Scientist: The target is a type II toxin-antitoxin system death-on-curing family toxin from Enterobacteriaceae.

Target sequence: MRHISPEELIALHDANINRYGGLPGMSDPGRAEAIIGRVQASVAYEEITDLFEVSATYLVATARGHIFNDANKRTALNSALLFLRRNGVQV

Starting nanobody, numbered sequentially: QVQLVESGGGLVQAGGSLRLSCAASGRTFSIKLMGWFRQAPGKEREFVAVVVRRSGGTDYAHSVKGRFTISRDNAKNTVYLQMNSLKPEDTAVYYCAVQVRLSSGDFTFYWGQGTQVTVSS

Modelled complex:
Amino acid sequence: MRHISPEELIALHDANINRYGGLPGMSDPGRAEAIIGRVQASVAYEEITDLFEVSATYLVATARGHIFNDANKRTALNSALLFLRRNGVQV
Amino acid sequence: QVQLVESGGGLVQAGGSLRLSCAASGRTFSIKLMGWFRQAPGKEREFVAVVVRRSGGTDYAHSVKGRFTISRDNAKNTVYLQMNSLKPEDTAVYYCAVQVRLSSGDFTFYWGQGTQVTVSS
Repeated sequence: MRHISPEELIALHDANINRYGGLPGMSDPGRAEAIIGRVQASVAYEEITDLFEVSATYLVATARGHIFNDANKRTALNSALLFLRRNGVQV
Repeated sequence: QVQLVESGGGLVQAGGSLRLSCAASGRTFSIKLMGWFRQAPGKEREFVAVVVRRSGGTDYAHSVKGRFTISRDNAKNTVYLQMNSLKPEDTAVYYCAVQVRLSSGDFTFYWGQGTQVTVSS
């Protein structure tokens, strides 16, 4: 399966801020990489193969991870949808 | 290839402290992230903490925030987990993990053998 990179997550966030407004930037500069890395490690260890379960993992981790100053929930949804589309799911 | 050796586990009373170490060897320059997972008997392996090698960014499981501290020594390719205020619920085998970027642009994970932590009430 094809995962979401921290750089892609940041790009999704920046697009959300540009389109809808809000406070730009990250609350902790290292958290995007840490949280994305944690998701990928959990998927690998737990042997999660269901694309919707993996998508939900990205959604929850991003929404609750306090990566960004604003737009965490919208960015979380975008990352979950991007993951599904990247892996061949029409959404 | 990357090999991982954990140490520092043991038996401790509730409220006590332990410090876990995990030394990585082999092709360590490609390590991007280091971390700890744990598995109690009859349960799924759960996330504990991770640290990004270059930036030092961290994330913690909610159940350990404020009690556990992850750190790393990049010169020694070693990750540490300082575990304070230990509870019986922290009893598990603790596994070191590293994320390695492959030349293909993909990644893989290497896992240690695990070290037992037992917290008695």

Colleague: All the structures and binding outcomes here are computed predictions, not measurements.

Scientist: Is S104G in the binder likely to harm binding?

Colleague: No, it is likely beneficial, and this variant becomes the parent. Neither serine nor glycine at this CDR3 position keeps steady contact with the target, so the contacts don't explain the gain.

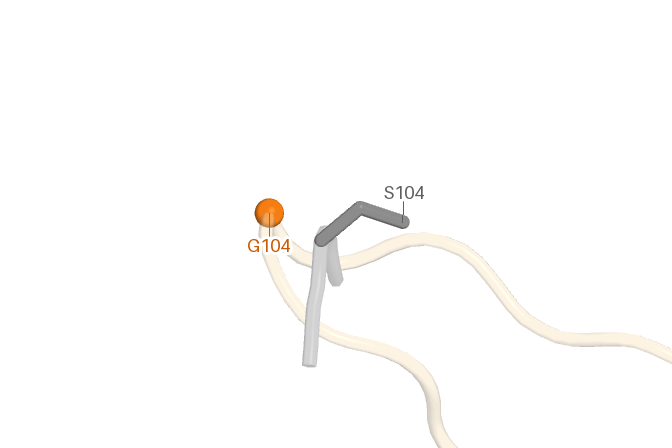
S104G, with no target residue near enough to draw; close-ups show old side chains in gray, new ones in orange and target residues in blue. Here and below, any dashes link polar atoms that lie close in one sampled model; the text counts only contacts that most of the models share.

Scientist: Would G57L hurt the interaction?

Colleague: Yes, it likely hurts badly. In CDR2, Gly57 grazes target Gly30 and Ala34, and with leucine the binder cannot be placed reliably. There may be too little room for a side chain.

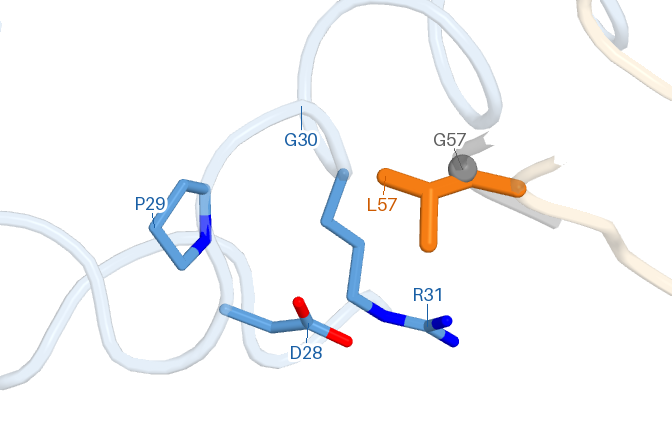
G57L beside target Asp28, Pro29, Gly30 and Arg31.

Scientist: Will the target be bound less tightly after V52T+Q99I?

Colleague: Yes, the prediction is far less tightly. Val52 in CDR2 rests against target Glu33 and Ala34, while Gln99 in CDR3 hydrogen-bonds to target Gln40. Threonine adds polarity and isoleucine cannot make that side-chain bond, but the variant's placement is uncertain and either change could be responsible.

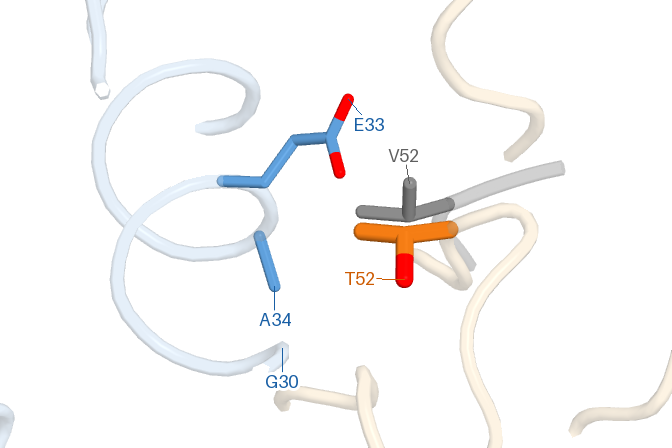
V52T beside target Gly30, Glu33 and Ala34.

Scientist: Can I31L+K32F out-bind the parent?

Colleague: Yes, it is predicted to, and both CDR1 changes join S104G in the new parent. Binder position 31 has no lasting contact either way, but Phe32 lies against target Glu33, where lysine made no steady contact. Elsewhere, binder Ser55 gains a hydrogen bond to that glutamate, and binder Arg101 a salt bridge to target Glu7. The loops may settle more favorably, though neither change can take sole credit.

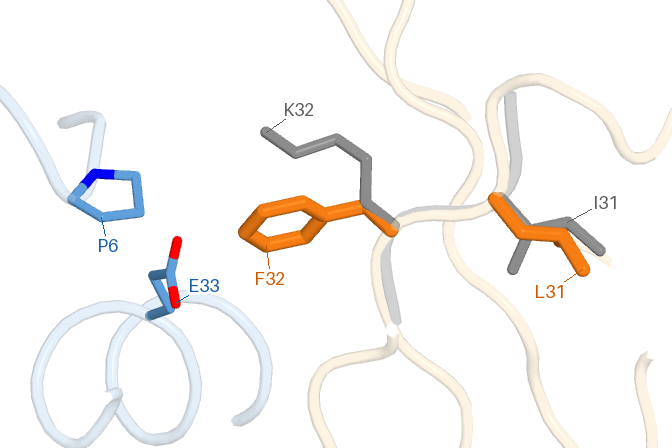
I31L+K32F with target Pro6 and Glu33.

Scientist: Is F109W likely to be harmful?

Colleague: Yes, likely very harmful. Both rings at this CDR3 position contact target Gln40, Ala41 and Ala44, so the contacts leave the drop unexplained. The larger tryptophan may fit that surface less well.

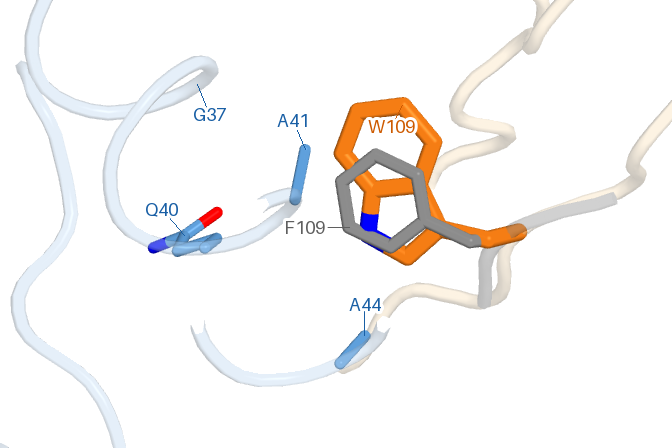
F109W with target Gly37, Gln40, Ala41 and Ala44.

Scientist: Should I expect F32M+F107Y to hurt the interaction?

Colleague: Yes, it should hurt considerably. Binder Met32 loses the contact with target Glu33. In CDR3, Phe107 sits against target His3 and Gln40, whereas the more polar tyrosine only brushes Gln40. The bridge from binder Arg101 to target Glu7 also disappears, so several losses may add up.

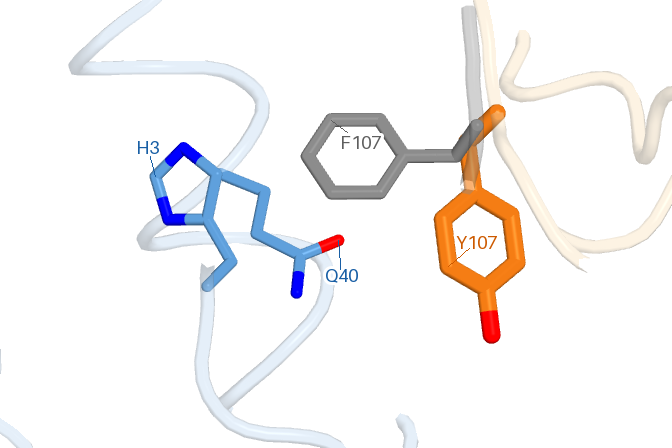
F107Y with target His3 and Gln40.

Scientist: Will the target be held less tightly after F32M+D59S?

Colleague: Yes, much less tightly in the prediction, with no dependable binding arrangement. Besides losing the Phe32 ring, the binder gives up Asp59 in CDR2, which forms salt bridges with target Arg31 and Arg38 and touches target Ile35. Neutral serine cannot replace that charge pairing, though the two changes' effects aren't separated.

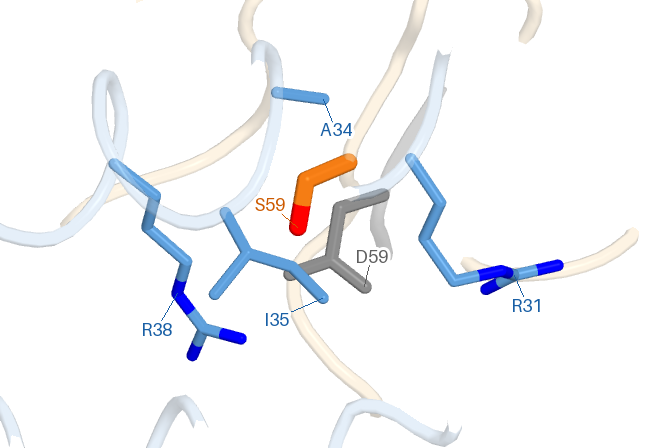
D59S with target Arg31, Ala34, Ile35 and Arg38.

Scientist: Can V52Y+D59G bind better than the parent?

Colleague: No, it is predicted to fall far short, and its position on the target is unresolved. Tyrosine may crowd target Glu33 and Ala34 where valine fits, while glycine removes the charge facing the target's arginines.

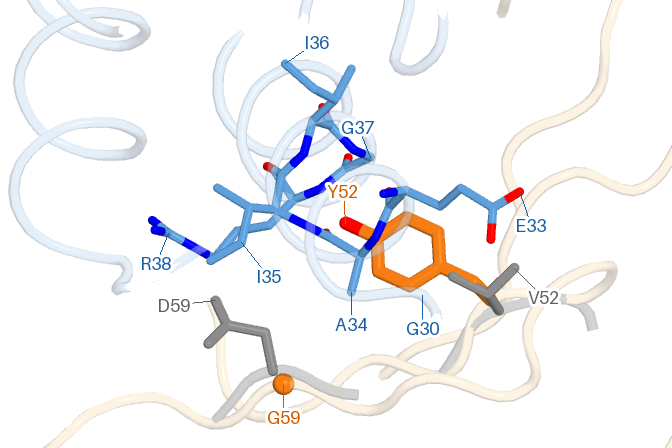
V52Y+D59G overlaid on the parent's pose, with target residues including Glu33, Ala34 and Arg38.

Scientist: Is L33D+T58E likely to damage binding?

Colleague: Yes, severe damage is likely, and no convincing complex emerges. Leu33 in CDR1 covers target Gly37, and Thr58 in CDR2 makes a backbone hydrogen bond with target Arg31. Burying a charged aspartate in place of leucine could be costly, but the glutamate may contribute too.

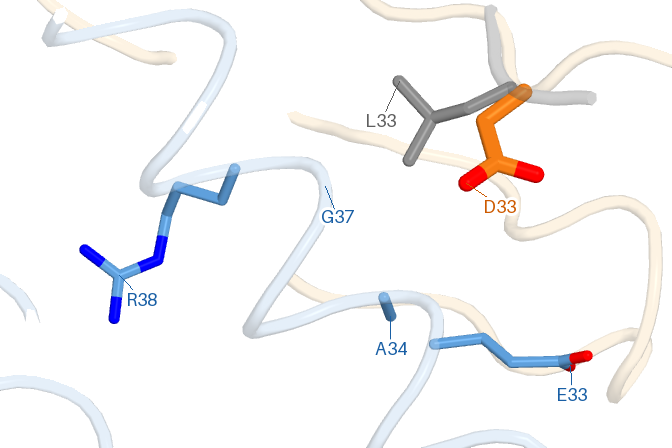
L33D overlaid on the parent's pose, with target Glu33, Ala34, Gly37 and Arg38.

Scientist: Could you tell me whether D59A+F107T hurts the interaction?

Colleague: It likely does, by a wide margin, leaving no trustworthy placement. Alanine cannot form salt bridges with target Arg31 and Arg38, and threonine lacks the ring that meets target His3 and Gln40. Either loss might matter.

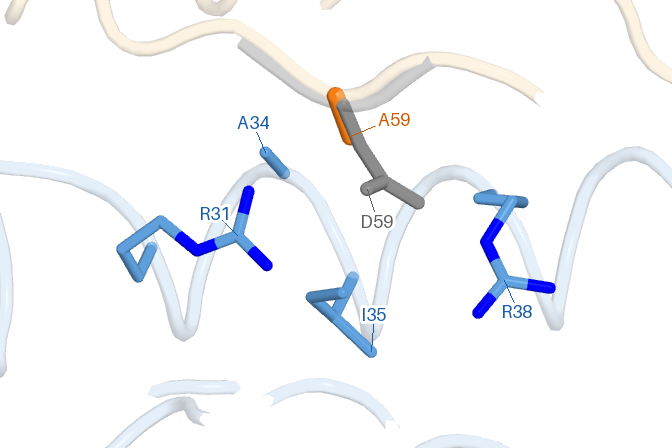
D59A overlaid on the parent's pose, with target Arg31, Ala34, Ile35 and Arg38.

Scientist: Will binding be looser after R101N?

Colleague: Yes, it is expected to be much looser. Arg101 in CDR3 pairs with target Glu7, while the shorter, neutral asparagine keeps no stable target contact. Since this is the only change, it suggests that the salt bridge matters.

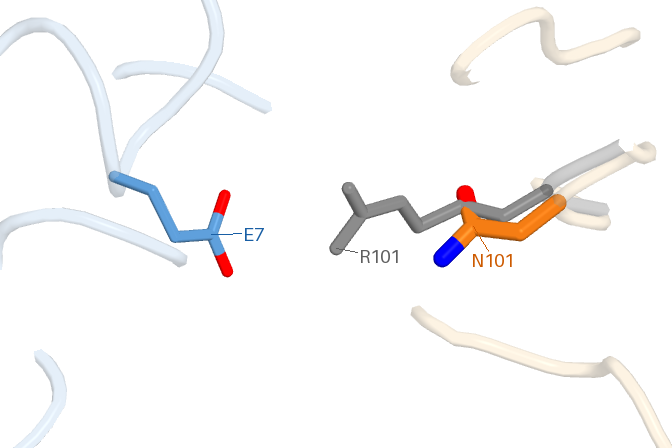
R101N with target Glu7.

Scientist: Can G57R out-bind the parent?

Colleague: No, its predicted binding falls far short. The parent's Gly57 lightly touches target Pro29, Gly30 and Ala34, and the arginine variant has no reliable fit. With leucine also faring poorly, the likely issue is bulk, or a backbone shape that favors glycine.

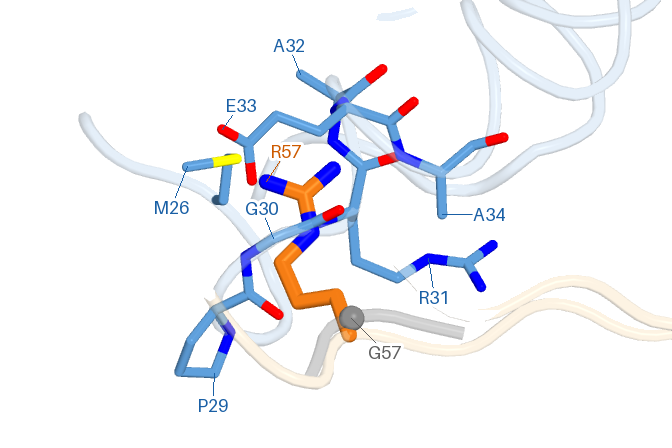
G57R overlaid on the parent's pose, with target residues including Pro29, Gly30, Arg31 and Ala34.

Scientist: Is F107S likely to harm binding?

Colleague: Yes, the expected harm is large. Binder Ser107 loses the contact with target His3 and only skims target Gln40. A small polar side chain probably cannot cover the surface that phenylalanine does.

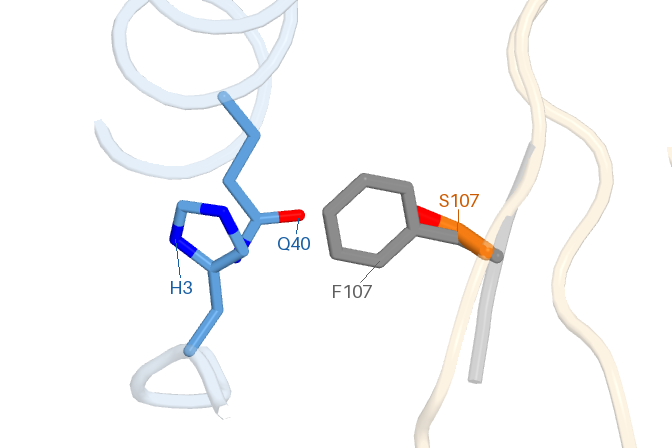
F107S with target His3 and Gln40.

Scientist: Would R101F+F107Y weaken the interaction?

Colleague: Yes, it likely weakens it greatly. Here binder Tyr107 stays against target His3 and Gln40 and adds a hydrogen bond to the histidine, but binder Phe101 has no steady partner. Losing the bridge to target Glu7 could account for the drop, as with R101N, though tyrosine's own effect is unknown.

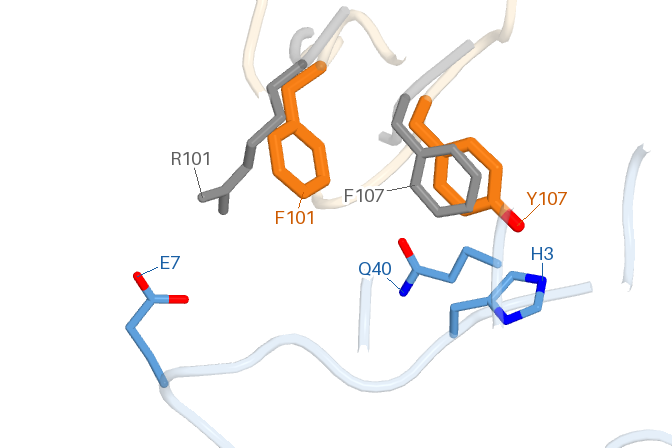
R101F+F107Y with target His3, Glu7 and Gln40.

Scientist: Will the target be bound less tightly after D59E+F109I?

Colleague: Yes, far less tightly as modelled, and the arrangement is uncertain. Glutamate keeps the charge, but its extra length may misalign it with target Arg31 and Arg38. Isoleucine removes the ring lying on target Gln40, Ala41 and Ala44, so neither change can be blamed alone.

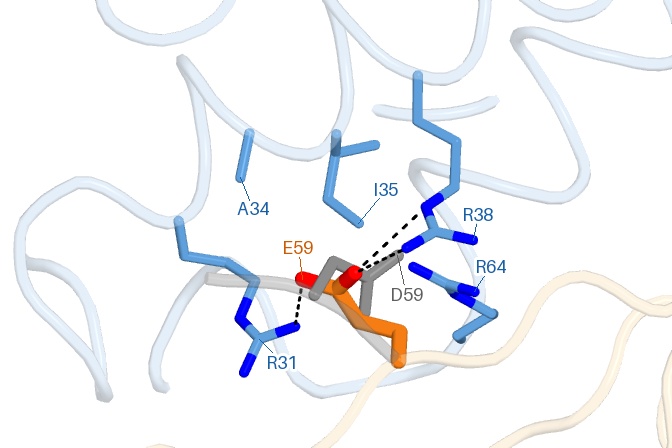
D59E with target Arg31, Ala34, Ile35, Arg38 and Arg64.

Scientist: Can V52H+T58F bind more tightly than the parent?

Colleague: No, it is predicted to be far weaker, with no well-defined placement. Histidine may be too large for valine's spot against target Glu33 and Ala34, and phenylalanine might disturb the backbone hydrogen bond to target Arg31.

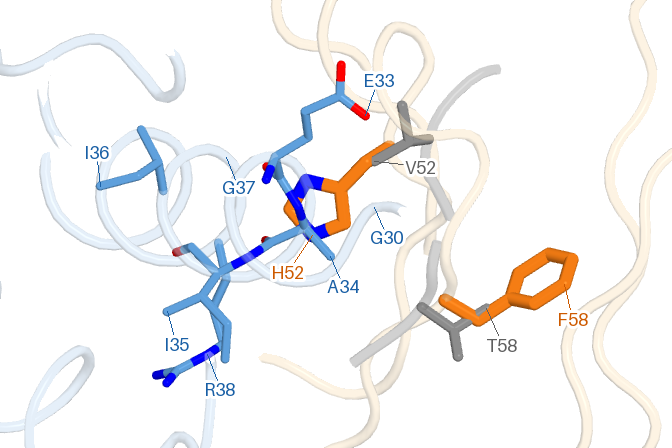
V52H+T58F overlaid on the parent's pose, with target residues including Gly30, Glu33 and Ala34.

Scientist: Which design is best overall?

Colleague: The one carrying I31L+K32F+S104G. It is predicted to bind far better than the start, with moderate confidence in its interface.

Final sequence: QVQLVESGGGLVQAGGSLRLSCAASGRTFSLFLMGWFRQAPGKEREFVAVVVRRSGGTDYAHSVKGRFTISRDNAKNTVYLQMNSLKPEDTAVYYCAVQVRLSGGDFTFYWGQGTQVTVSS

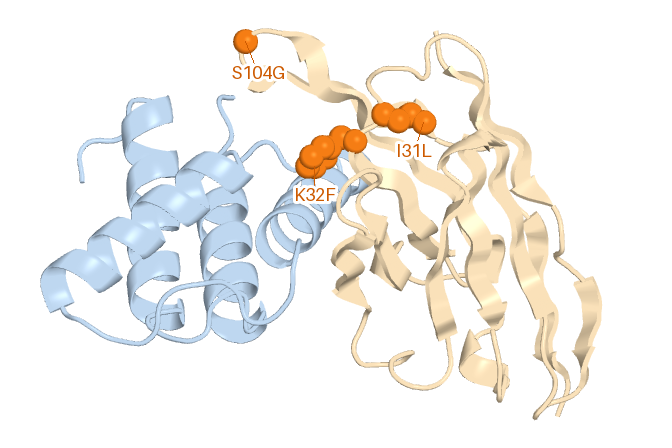
The final complex, with the target pale blue, the binder pale orange and the side chains changed by I31L+K32F+S104G as orange spheres.

Scientist: What does this target want from a binder?

Colleague: The predictions favor matched charges alongside closely fitting nonpolar side chains. For charge, they favor binder Arg101 opposite target Glu7, and binder Asp59 opposite target Arg31 and Arg38, although the evidence for Asp59 comes only from paired changes.

They favor phenylalanine at binder position 107, against target His3 and Gln40, and at 109, against target Gln40, Ala41 and Ala44. Binder Leu31 and Phe32 are favored as a pair, with the ring on target Glu33, and binder Gly104 helps without steady contact.

Along the target helix, binder Leu33 and Val52 supply nonpolar contacts, while Ser55, Thr58 and Gln99 supply hydrogen bonds. Binder Val50 and framework Phe37, Arg45, Phe47 and Trp111 also meet the target, but no variant tests them.

The predictions argue against bulky replacements for binder Gly57, enlarging Phe109 to tryptophan, shrinking Phe107 or removing the charge of Arg101. With less certainty, they also disfavor replacing binder Asp59, an acid at position 33, and polar or larger side chains at 52.